A proline sits in a loop just beyond a helix, offering its nonpolar ring to a binder, with an aspartate next door and exposed backbone on either side. It belongs to the target, an ABC-type Fe3+-hydroxamate transport system substrate-binding protein from Armatimonas, possibly shown here as a single domain.

Target sequence: MISETLGAVAAAITAAWEPTAKKTAAQESRPRTLVLAAVNPPRTLGLWERELLIAAGATGLANPEAHDLTAAELTAFAPEVIVIVGEDTEGLTELEGWFALPAVTEHEVYLVEPAYISEVGEGLAEAARVLATILHPDIFTQMLPSFSVQLAPLELFTPPSPDDAESDG

Starting antibody Fv: VH: EVQLVESGGGLVQPGGSLRLSCAASGYTFSGYLMNWVRQAPGKGLEWVGWIRRLRGQRTYAADFKRRFTFSLDTSKSTAYLQMNSLRAEDTAVYYCAKDNFIIIGGTNALDVWGQGTLVTVSS VL: DIQLTQSPSSLSASVGDRVTITCSASQDIDEYLNWYQQKPGKAPKVLIYFADRLQSGVPSRFSGSGSGTDFTLTISSLQPEDFATYYCQQGDEYPLTFGQGTKVEIK

Structure prediction before any mutation:
Amino acid sequence: MISETLGAVAAAITAAWEPTAKKTAAQESRPRTLVLAAVNPPRTLGLWERELLIAAGATGLANPEAHDLTAAELTAFAPEVIVIVGEDTEGLTELEGWFALPAVTEHEVYLVEPAYISEVGEGLAEAARVLATILHPDIFTQMLPSFSVQLAPLELFTPPSPDDAESDG
Amino acid sequence: EVQLVESGGGLVQPGGSLRLSCAASGYTFSGYLMNWVRQAPGKGLEWVGWIRRLRGQRTYAADFKRRFTFSLDTSKSTAYLQMNSLRAEDTAVYYCAKDNFIIIGGTNALDVWGQGTLVTVSS
Amino acid sequence: DIQLTQSPSSLSASVGDRVTITCSASQDIDEYLNWYQQKPGKAPKVLIYFADRLQSGVPSRFSGSGSGTDFTLTISSLQPEDFATYYCQQGDEYPLTFGQGTKVEIK
Repeated sequence: MISETLGAVAAAITAAWEPTAKKTAAQESRPRTLVLAAVNPPRTLGLWERELLIAAGATGLANPEAHDLTAAELTAFAPEVIVIVGEDTEGLTELEGWFALPAVTEHEVYLVEPAYISEVGEGLAEAARVLATILHPDIFTQMLPSFSVQLAPLELFTPPSPDDAESDG
Repeated sequence: EVQLVESGGGLVQPGGSLRLSCAASGYTFSGYLMNWVRQAPGKGLEWVGWIRRLRGQRTYAADFKRRFTFSLDTSKSTAYLQMNSLRAEDTAVYYCAKDNFIIIGGTNALDVWGQGTLVTVSS
Repeated sequence: DIQLTQSPSSLSASVGDRVTITCSASQDIDEYLNWYQQKPGKAPKVLIYFADRLQSGVPSRFSGSGSGTDFTLTISSLQPEDFATYYCQQGDEYPLTFGQGTKVEIK
């Protein structure tokens, strides 16, 4: 029963993402993309992450299972795009090497509403298109649901100056 | 605040080449698209295409694919439009403009424009 | 390509008048329609995006409406600085396209 329920969900998810996956299949550019389900400590999504990133035309981590990330793993993967589930970004700028990550220097860090990426429901059917629009705007020009995606707050991209950072100190 | 300044326009003969520049301040070419739009004298607006910093992604309106090439120099915060095999009908003011990416899914509204640079293709 | 047809091509109006400009798309573009104002010798300036959303810093006398194929820009009480050419632009699919423009002139 549990196995059959998961199979039905997997089949429905795969069917919902197929139109997006067909459009992204021809894309040679597949940006390294990291999905964070939590930020303190940073933790990957897992679940359908691999299938989602493939459908969206992205390159994901080798380990698709949910796990806590180390600074070394982040640096080695060198993500070009980071997607954060929800709005919590506390502590990310304190990770060693955060400001050197390509996604951070390129200002490619986004917040995605949980309903559109991590929660089973109608929004999850849109997940591949949401991510594909971020990654491949030349293919996906149509409007996504209002406020499903935001650019991350500017503070994530701006290293504190020595004066700013140490005044608390 | 974001500011865009085009330069490099001028007089060129048919068949010639010209490179336009778009210098940006307050804008890092992050997840936004840098668009080029032209306007022939006394005419309407025509979209040329865009370039994005992420992996140099770019797209062109069909009429320009073969003759125009976009590039970026991120160290100078500058986008370039290389125009080759110029024709009289390429005479226009050329604008760079950034999109409004906050509304994901391609409103493709162009919310900041440069002042434009005039290209005149004439014998 | 999506064709946008503006009506009228030009109009004359007095300060204080209510002005209405329409834009018709050759296919359904949902709400992916933006409006721009352009004064002679200047770059266009976005007024309205997503059919009815007012750009920051634009006076509230400007408003937009419509969905699908038919869209309207309204200036509720025309001011001297509003004499300009207005363009609609669709963002539904590439290539991005603009209407031919509507010139608003002083009567």

Every structure and every statement about binding here comes from computer prediction, not measurement. Numbering runs sequentially along each chain. Antibody residues are marked heavy or light, and all others are the target's.

The proline is Pro137. In the starting design, which is the first lead, heavy Leu33, Trp50 and Arg52 rest against it. Heavy Arg52, Arg53 and Arg55, in CDR-H2, form salt bridges with Glu108, Glu106 and Glu80 respectively. The light chain meets the loop from Asp138 to Met143.

The first mutant swaps heavy Phe101 to Val and heavy Gly106 to Ser, and predicted affinity decreases. In CDR-H3, the phenylalanine grazes Ile134, whereas the shorter valine finds no steady partner. The serine only brushes the target, as the glycine does. The pose also shifts, so the loss is hard to assign to either swap.

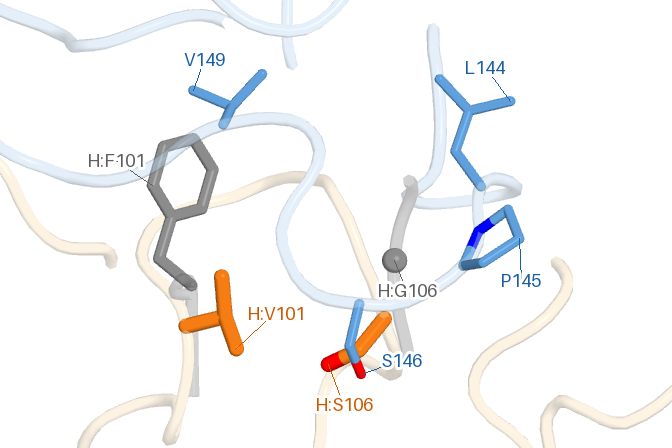
Heavy Gly106 to Ser and Phe101 to Val near target Leu144 and Ser146, with old side chains gray, new ones orange and target residues blue. Here and below, any dashes link polar atoms that lie close in one sampled model; the text follows the consensus of the predictions, so the two can differ.

Heavy Ser30 to His with heavy Leu33 to Asp is predicted to weaken binding sharply. In the current lead these CDR-H1 residues lie against His107 and Pro137 respectively, but the mutant cannot be placed with confidence. Crowding by the histidine or a charge beside the proline ring could be responsible.

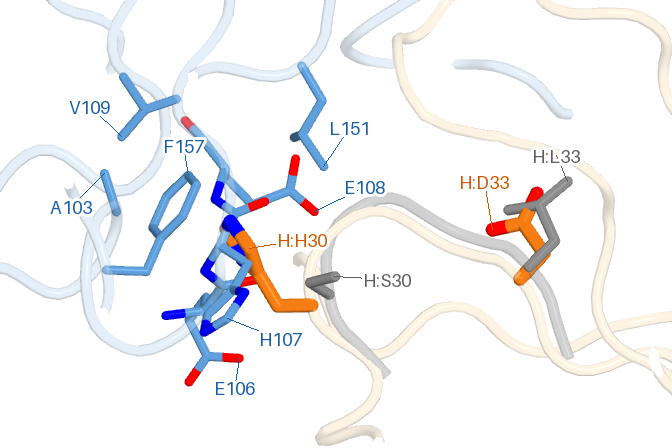
Heavy Ser30 to His and Leu33 to Asp, overlaid on the earlier pose near target His107 and Glu108.

With heavy Ile104 to Leu and light Asp92 to Tyr, the mutant outperforms the current lead in silico. Like the aspartate, the CDR-L3 tyrosine hydrogen-bonds to Gln142, but it also packs against that residue, and its backbone bonds to Met143 in place of Thr141. The leucine gains only a glancing touch on Phe147. The aromatic ring's added surface is the likelier benefit, though neither swap is tested alone. Both are kept.

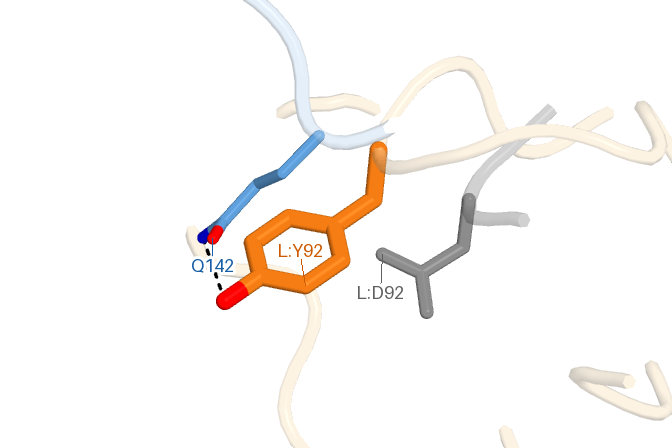
Light Asp92 to Tyr beside target Gln142.

Swapping heavy Gln57 to Glu and light Glu93 to Ile greatly decreases predicted affinity. No reliable pose emerges. In the current lead, the glutamine hydrogen-bonds to the Leu135 backbone, while light Glu93 hardly meets the target. Glutamate cannot donate that bond and would bring negative charge near Asp138, which may explain the drop.

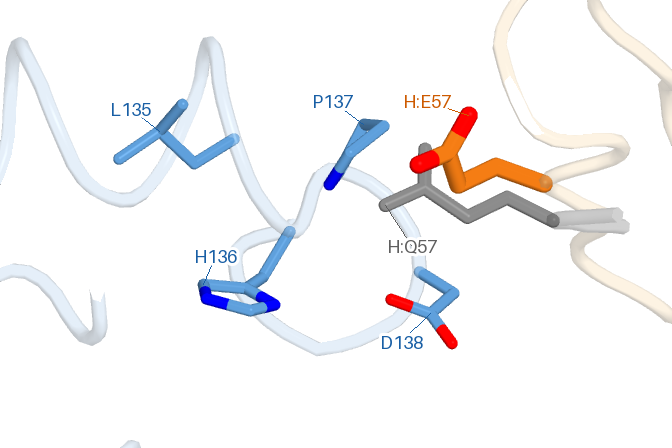
Heavy Gln57 to Glu near target Leu135 and Asp138.

Heavy Leu104 to Thr together with heavy Asn108 to Arg is predicted to strengthen binding. The threonine, like the leucine, just skims Phe147. The asparagine lies against Met143, whereas the arginine packs on Thr141 and hydrogen-bonds to the backbone of Phe140 and Thr141. Arginine's reach and multiple donors suit exposed carbonyls, plausibly outweighing some lost light-chain backbone bonds. This pair becomes part of the current lead.

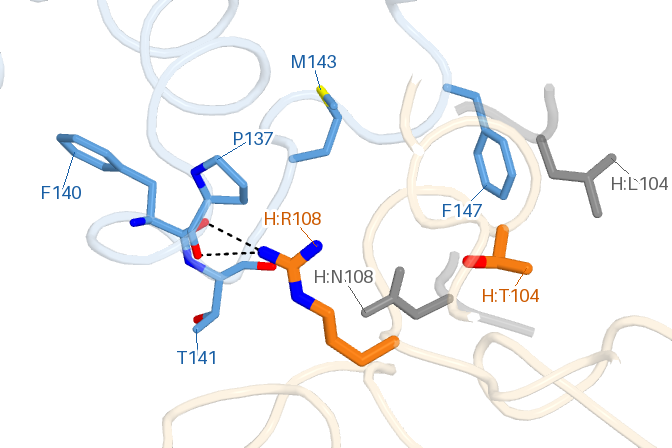
Heavy Asn108 to Arg and Leu104 to Thr with target Phe140, Thr141 and Phe147.

The mutant carrying heavy Tyr27 to Val and heavy Arg52 to Leu underperforms by a wide margin in silico. The arginine pairs with Glu108, hydrogen-bonds to Tyr110 and the backbone of Ile134 and Leu135, and rests on Pro137. Leucine can make none of those polar bonds and only grazes the site. The valine also gives up the tyrosine's packing on Leu154, so both swaps remove contacts.

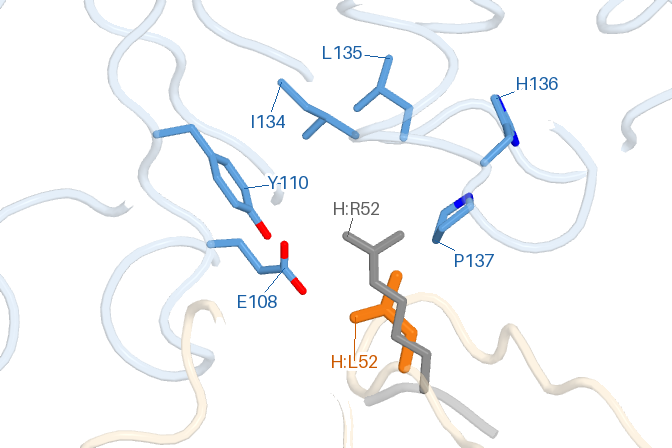
Heavy Arg52 to Leu among target Glu108, Tyr110, Ile134, Leu135 and Pro137.

Light Phe50 to Arg and light Tyr94 to Arg bring a steep fall in predicted affinity. The CDR-L2 phenylalanine lies against Ser146 and Phe147, but its replacement manages only a hydrogen bond to Ser146. The tyrosine covers Pro137, Asp138 and Thr141 and bonds to the Pro137 backbone, while arginine there engages only Thr141. Broad rings seem to fit these surfaces better than flexible, charged chains.

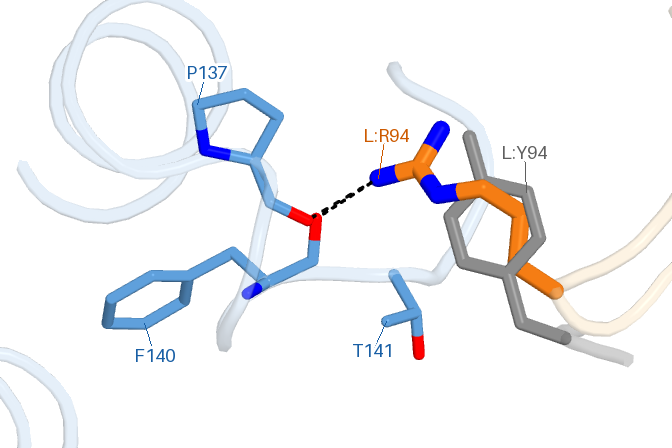
Light Tyr94 to Arg near target Pro137 and Thr141, with the old binder overlaid on the new pose.

Swapping both heavy Gln57 and heavy Arg108 to Thr is predicted to weaken binding greatly. Heavy Thr57 touches Asp138 instead of bonding to the Leu135 backbone. Heavy Thr108 settles on Met143, without the arginine's bonds to Phe140 and Thr141, and the pose moves. Threonine can donate a hydrogen bond, but it is probably too short to reach these backbone groups.

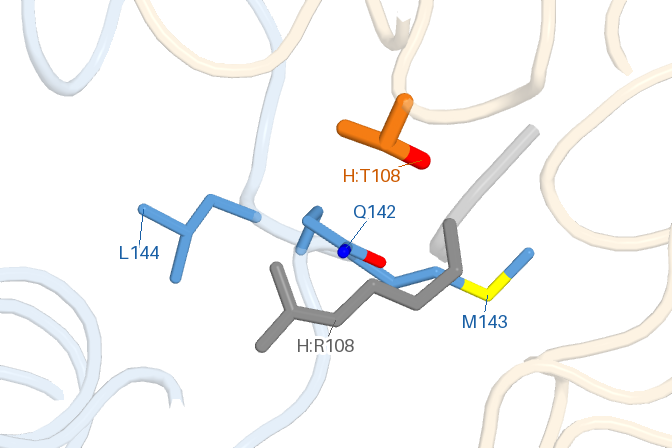
Heavy Arg108 to Thr near target Gln142 and Met143, with the old binder overlaid on the new pose.

Next come heavy Gly31 to Asp and heavy Trp50 to Ile, and predicted affinity decreases. The aspartate hydrogen-bonds to Tyr110, as the glycine backbone does, but puts a negative charge close to Glu108. The isoleucine keeps the tryptophan's contact with Asp138 and loses Pro137. Repulsion and reduced cover of the proline may both contribute.

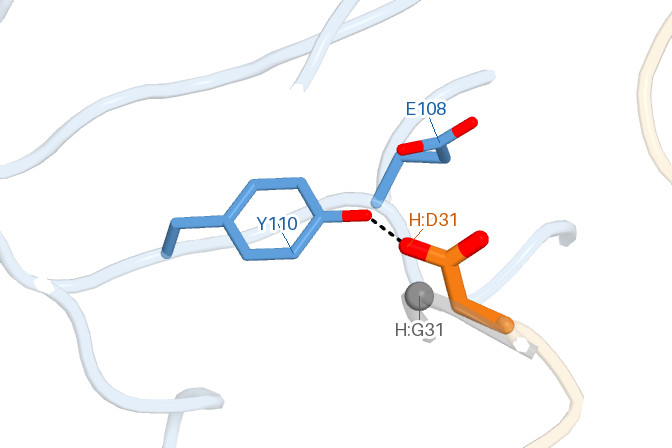
Heavy Gly31 to Asp beside target Glu108 and Tyr110.

Heavy Gly106 to Gln paired with light Tyr94 to Asp strongly underperforms in silico. The glutamine packs on Met143, which the glycine merely brushes. The aspartate, however, retains only Thr141 of the tyrosine's partners, and heavy Arg108 loses its bond to Phe140. As with arginine at light position 94, leaving Pro137 and Asp138 less covered is a plausible cost.

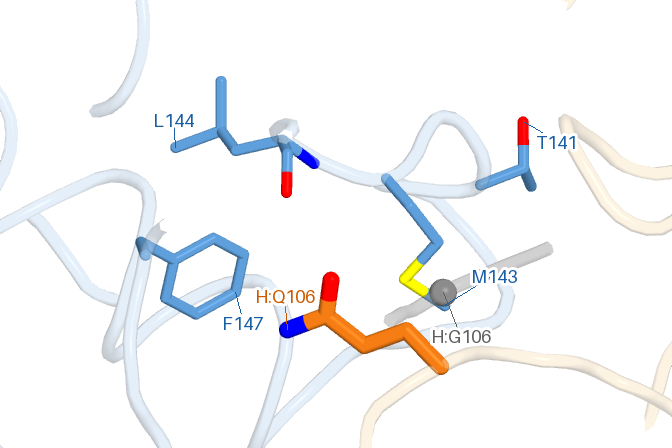
Heavy Gly106 to Gln near target Thr141 and Met143.

Heavy Ile103 to Tyr with light Glu93 to His is predicted to weaken binding. The tyrosine lies against Leu151 just as the isoleucine does, and the histidine, like the glutamate, is barely in contact. The swapped residues thus explain little, although heavy Arg108 loses its hold on Thr141, perhaps an indirect effect.

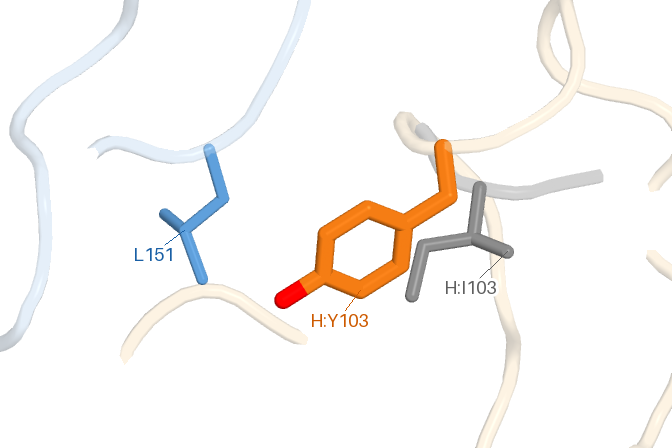
Heavy Ile103 to Tyr against target Leu151.

When heavy Arg52 goes to Asn and heavy Arg55 to His, predicted affinity drops sharply. The asparagine keeps Pro137 and the Leu135 backbone bond but loses Glu108, Tyr110 and Ile134. The histidine bonds to Ser29 and touches Pro31 and Glu80, without the arginine's salt bridge. The pose shifts, and heavy Arg53 leaves Glu106 for Glu108. This acidic patch appears to favor long, positive side chains.

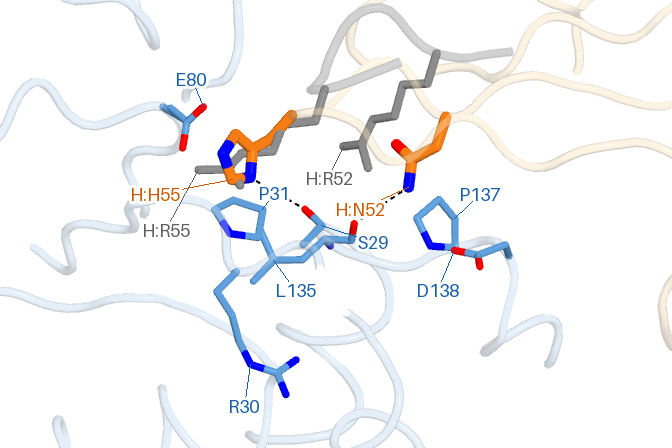
Heavy Arg52 to Asn and Arg55 to His near target Ser29, Glu80, Leu135 and Pro137.

The mutant with heavy Thr28 to Met and heavy Phe29 to Glu outperforms the current lead in silico. Heavy position 28 still bonds through its backbone to His107, and heavy position 29 still lies against Leu151. Elsewhere, heavy Phe101 gains packing on Ile134, while heavy Arg52 loses its Leu135 bond. These contacts offer no clear reason for the gain. Both swaps are carried forward.

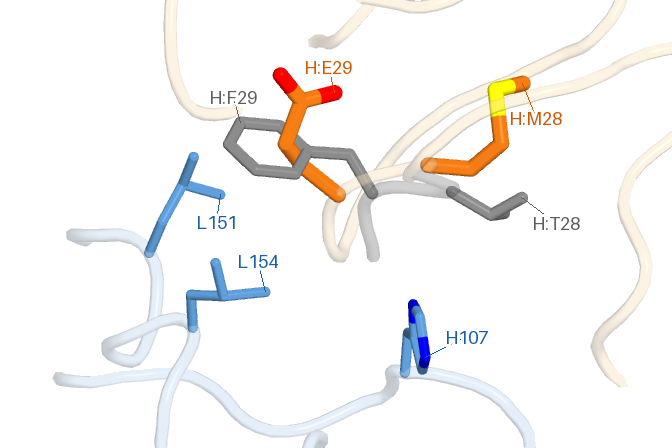
Heavy Phe29 to Glu and Thr28 to Met near target His107, Leu151 and Leu154.

Heavy Glu29 to Leu with heavy Arg52 to Pro is predicted to weaken binding severely. The model finds no convincing pose. Leucine should be compatible with Leu151, the glutamate's partner, so suspicion falls on the proline. It cannot replace the arginine's bonds to Glu108, Tyr110 and Ile134, and it may distort CDR-H2.

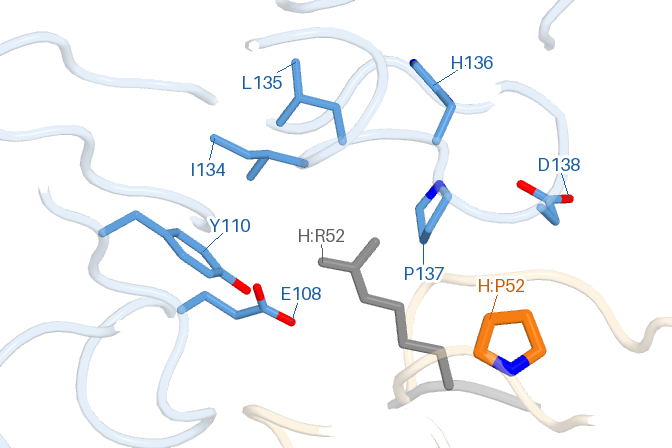
Heavy Arg52 to Pro near target Glu108, Tyr110 and Pro137.

Swapping heavy Arg55 to Tyr and light Tyr94 to Met causes a large decrease in predicted affinity. The new tyrosine avoids the arginine's like-charge approach to Arg32 and packs on Ser29 and Pro31, but it trades the Glu80 salt bridge for a hydrogen bond. The methionine holds only Thr141, suggesting that a flexible nonpolar chain is no substitute for the ring either.

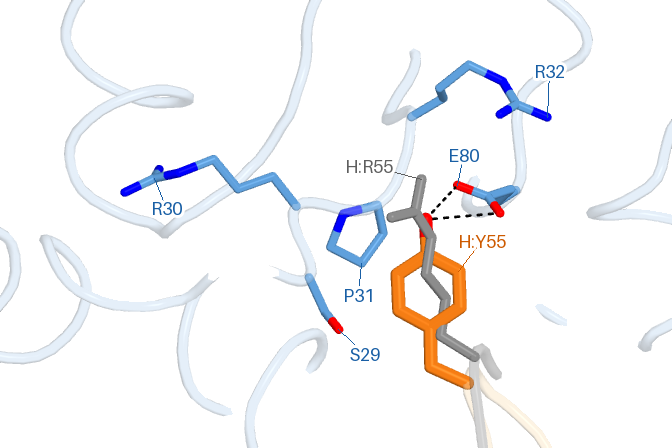
Heavy Arg55 to Tyr among target Ser29, Pro31, Arg32 and Glu80.

The best design overall carries heavy Met28, Glu29, Thr104 and Arg108 and light Tyr92. It far outperforms the starting antibody in silico, with a confidently modelled interface.

Final sequence: VH: EVQLVESGGGLVQPGGSLRLSCAASGYMESGYLMNWVRQAPGKGLEWVGWIRRLRGQRTYAADFKRRFTFSLDTSKSTAYLQMNSLRAEDTAVYYCAKDNFIITGGTRALDVWGQGTLVTVSS VL: DIQLTQSPSSLSASVGDRVTITCSASQDIDEYLNWYQQKPGKAPKVLIYFADRLQSGVPSRFSGSGSGTDFTLTISSLQPEDFATYYCQQGYEYPLTFGQGTKVEIK

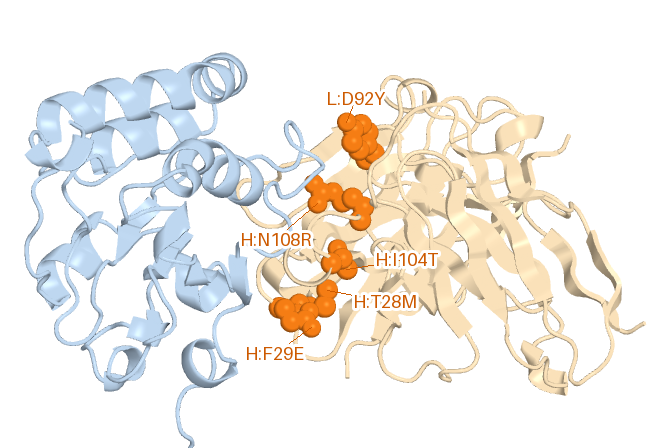
The final complex, with the target pale blue, the antibody pale orange and side chains that differ from the start as orange spheres.

Because every mutant combines two swaps, what this target wants from a binder remains an inference. The predictions favor arginines facing its glutamates, above all heavy Arg52, which also bonds to Tyr110 and the Ile134 backbone, alongside heavy Arg53 and Arg55. They favor long hydrogen-bond donors for exposed backbone, with heavy Arg108 reaching Pro137, Phe140 and Thr141 and heavy Gln57 reaching Leu135.

They also favor aromatic cover: heavy Trp50 and Phe101 and light Tyr94 around Pro137, light Tyr92 on Gln142, and light Phe50 on Phe147. Heavy Ile102 and Ile103 supply nonpolar packing on the strand around Leu151, and small residues at heavy positions 30 and 31 sit close to Tyr110.

The changes to avoid, by these predictions, are replacing those arginines with shorter or neutral side chains, stripping rings from around Pro137, and placing acidic side chains near Glu108 or the Pro137–Asp138 loop.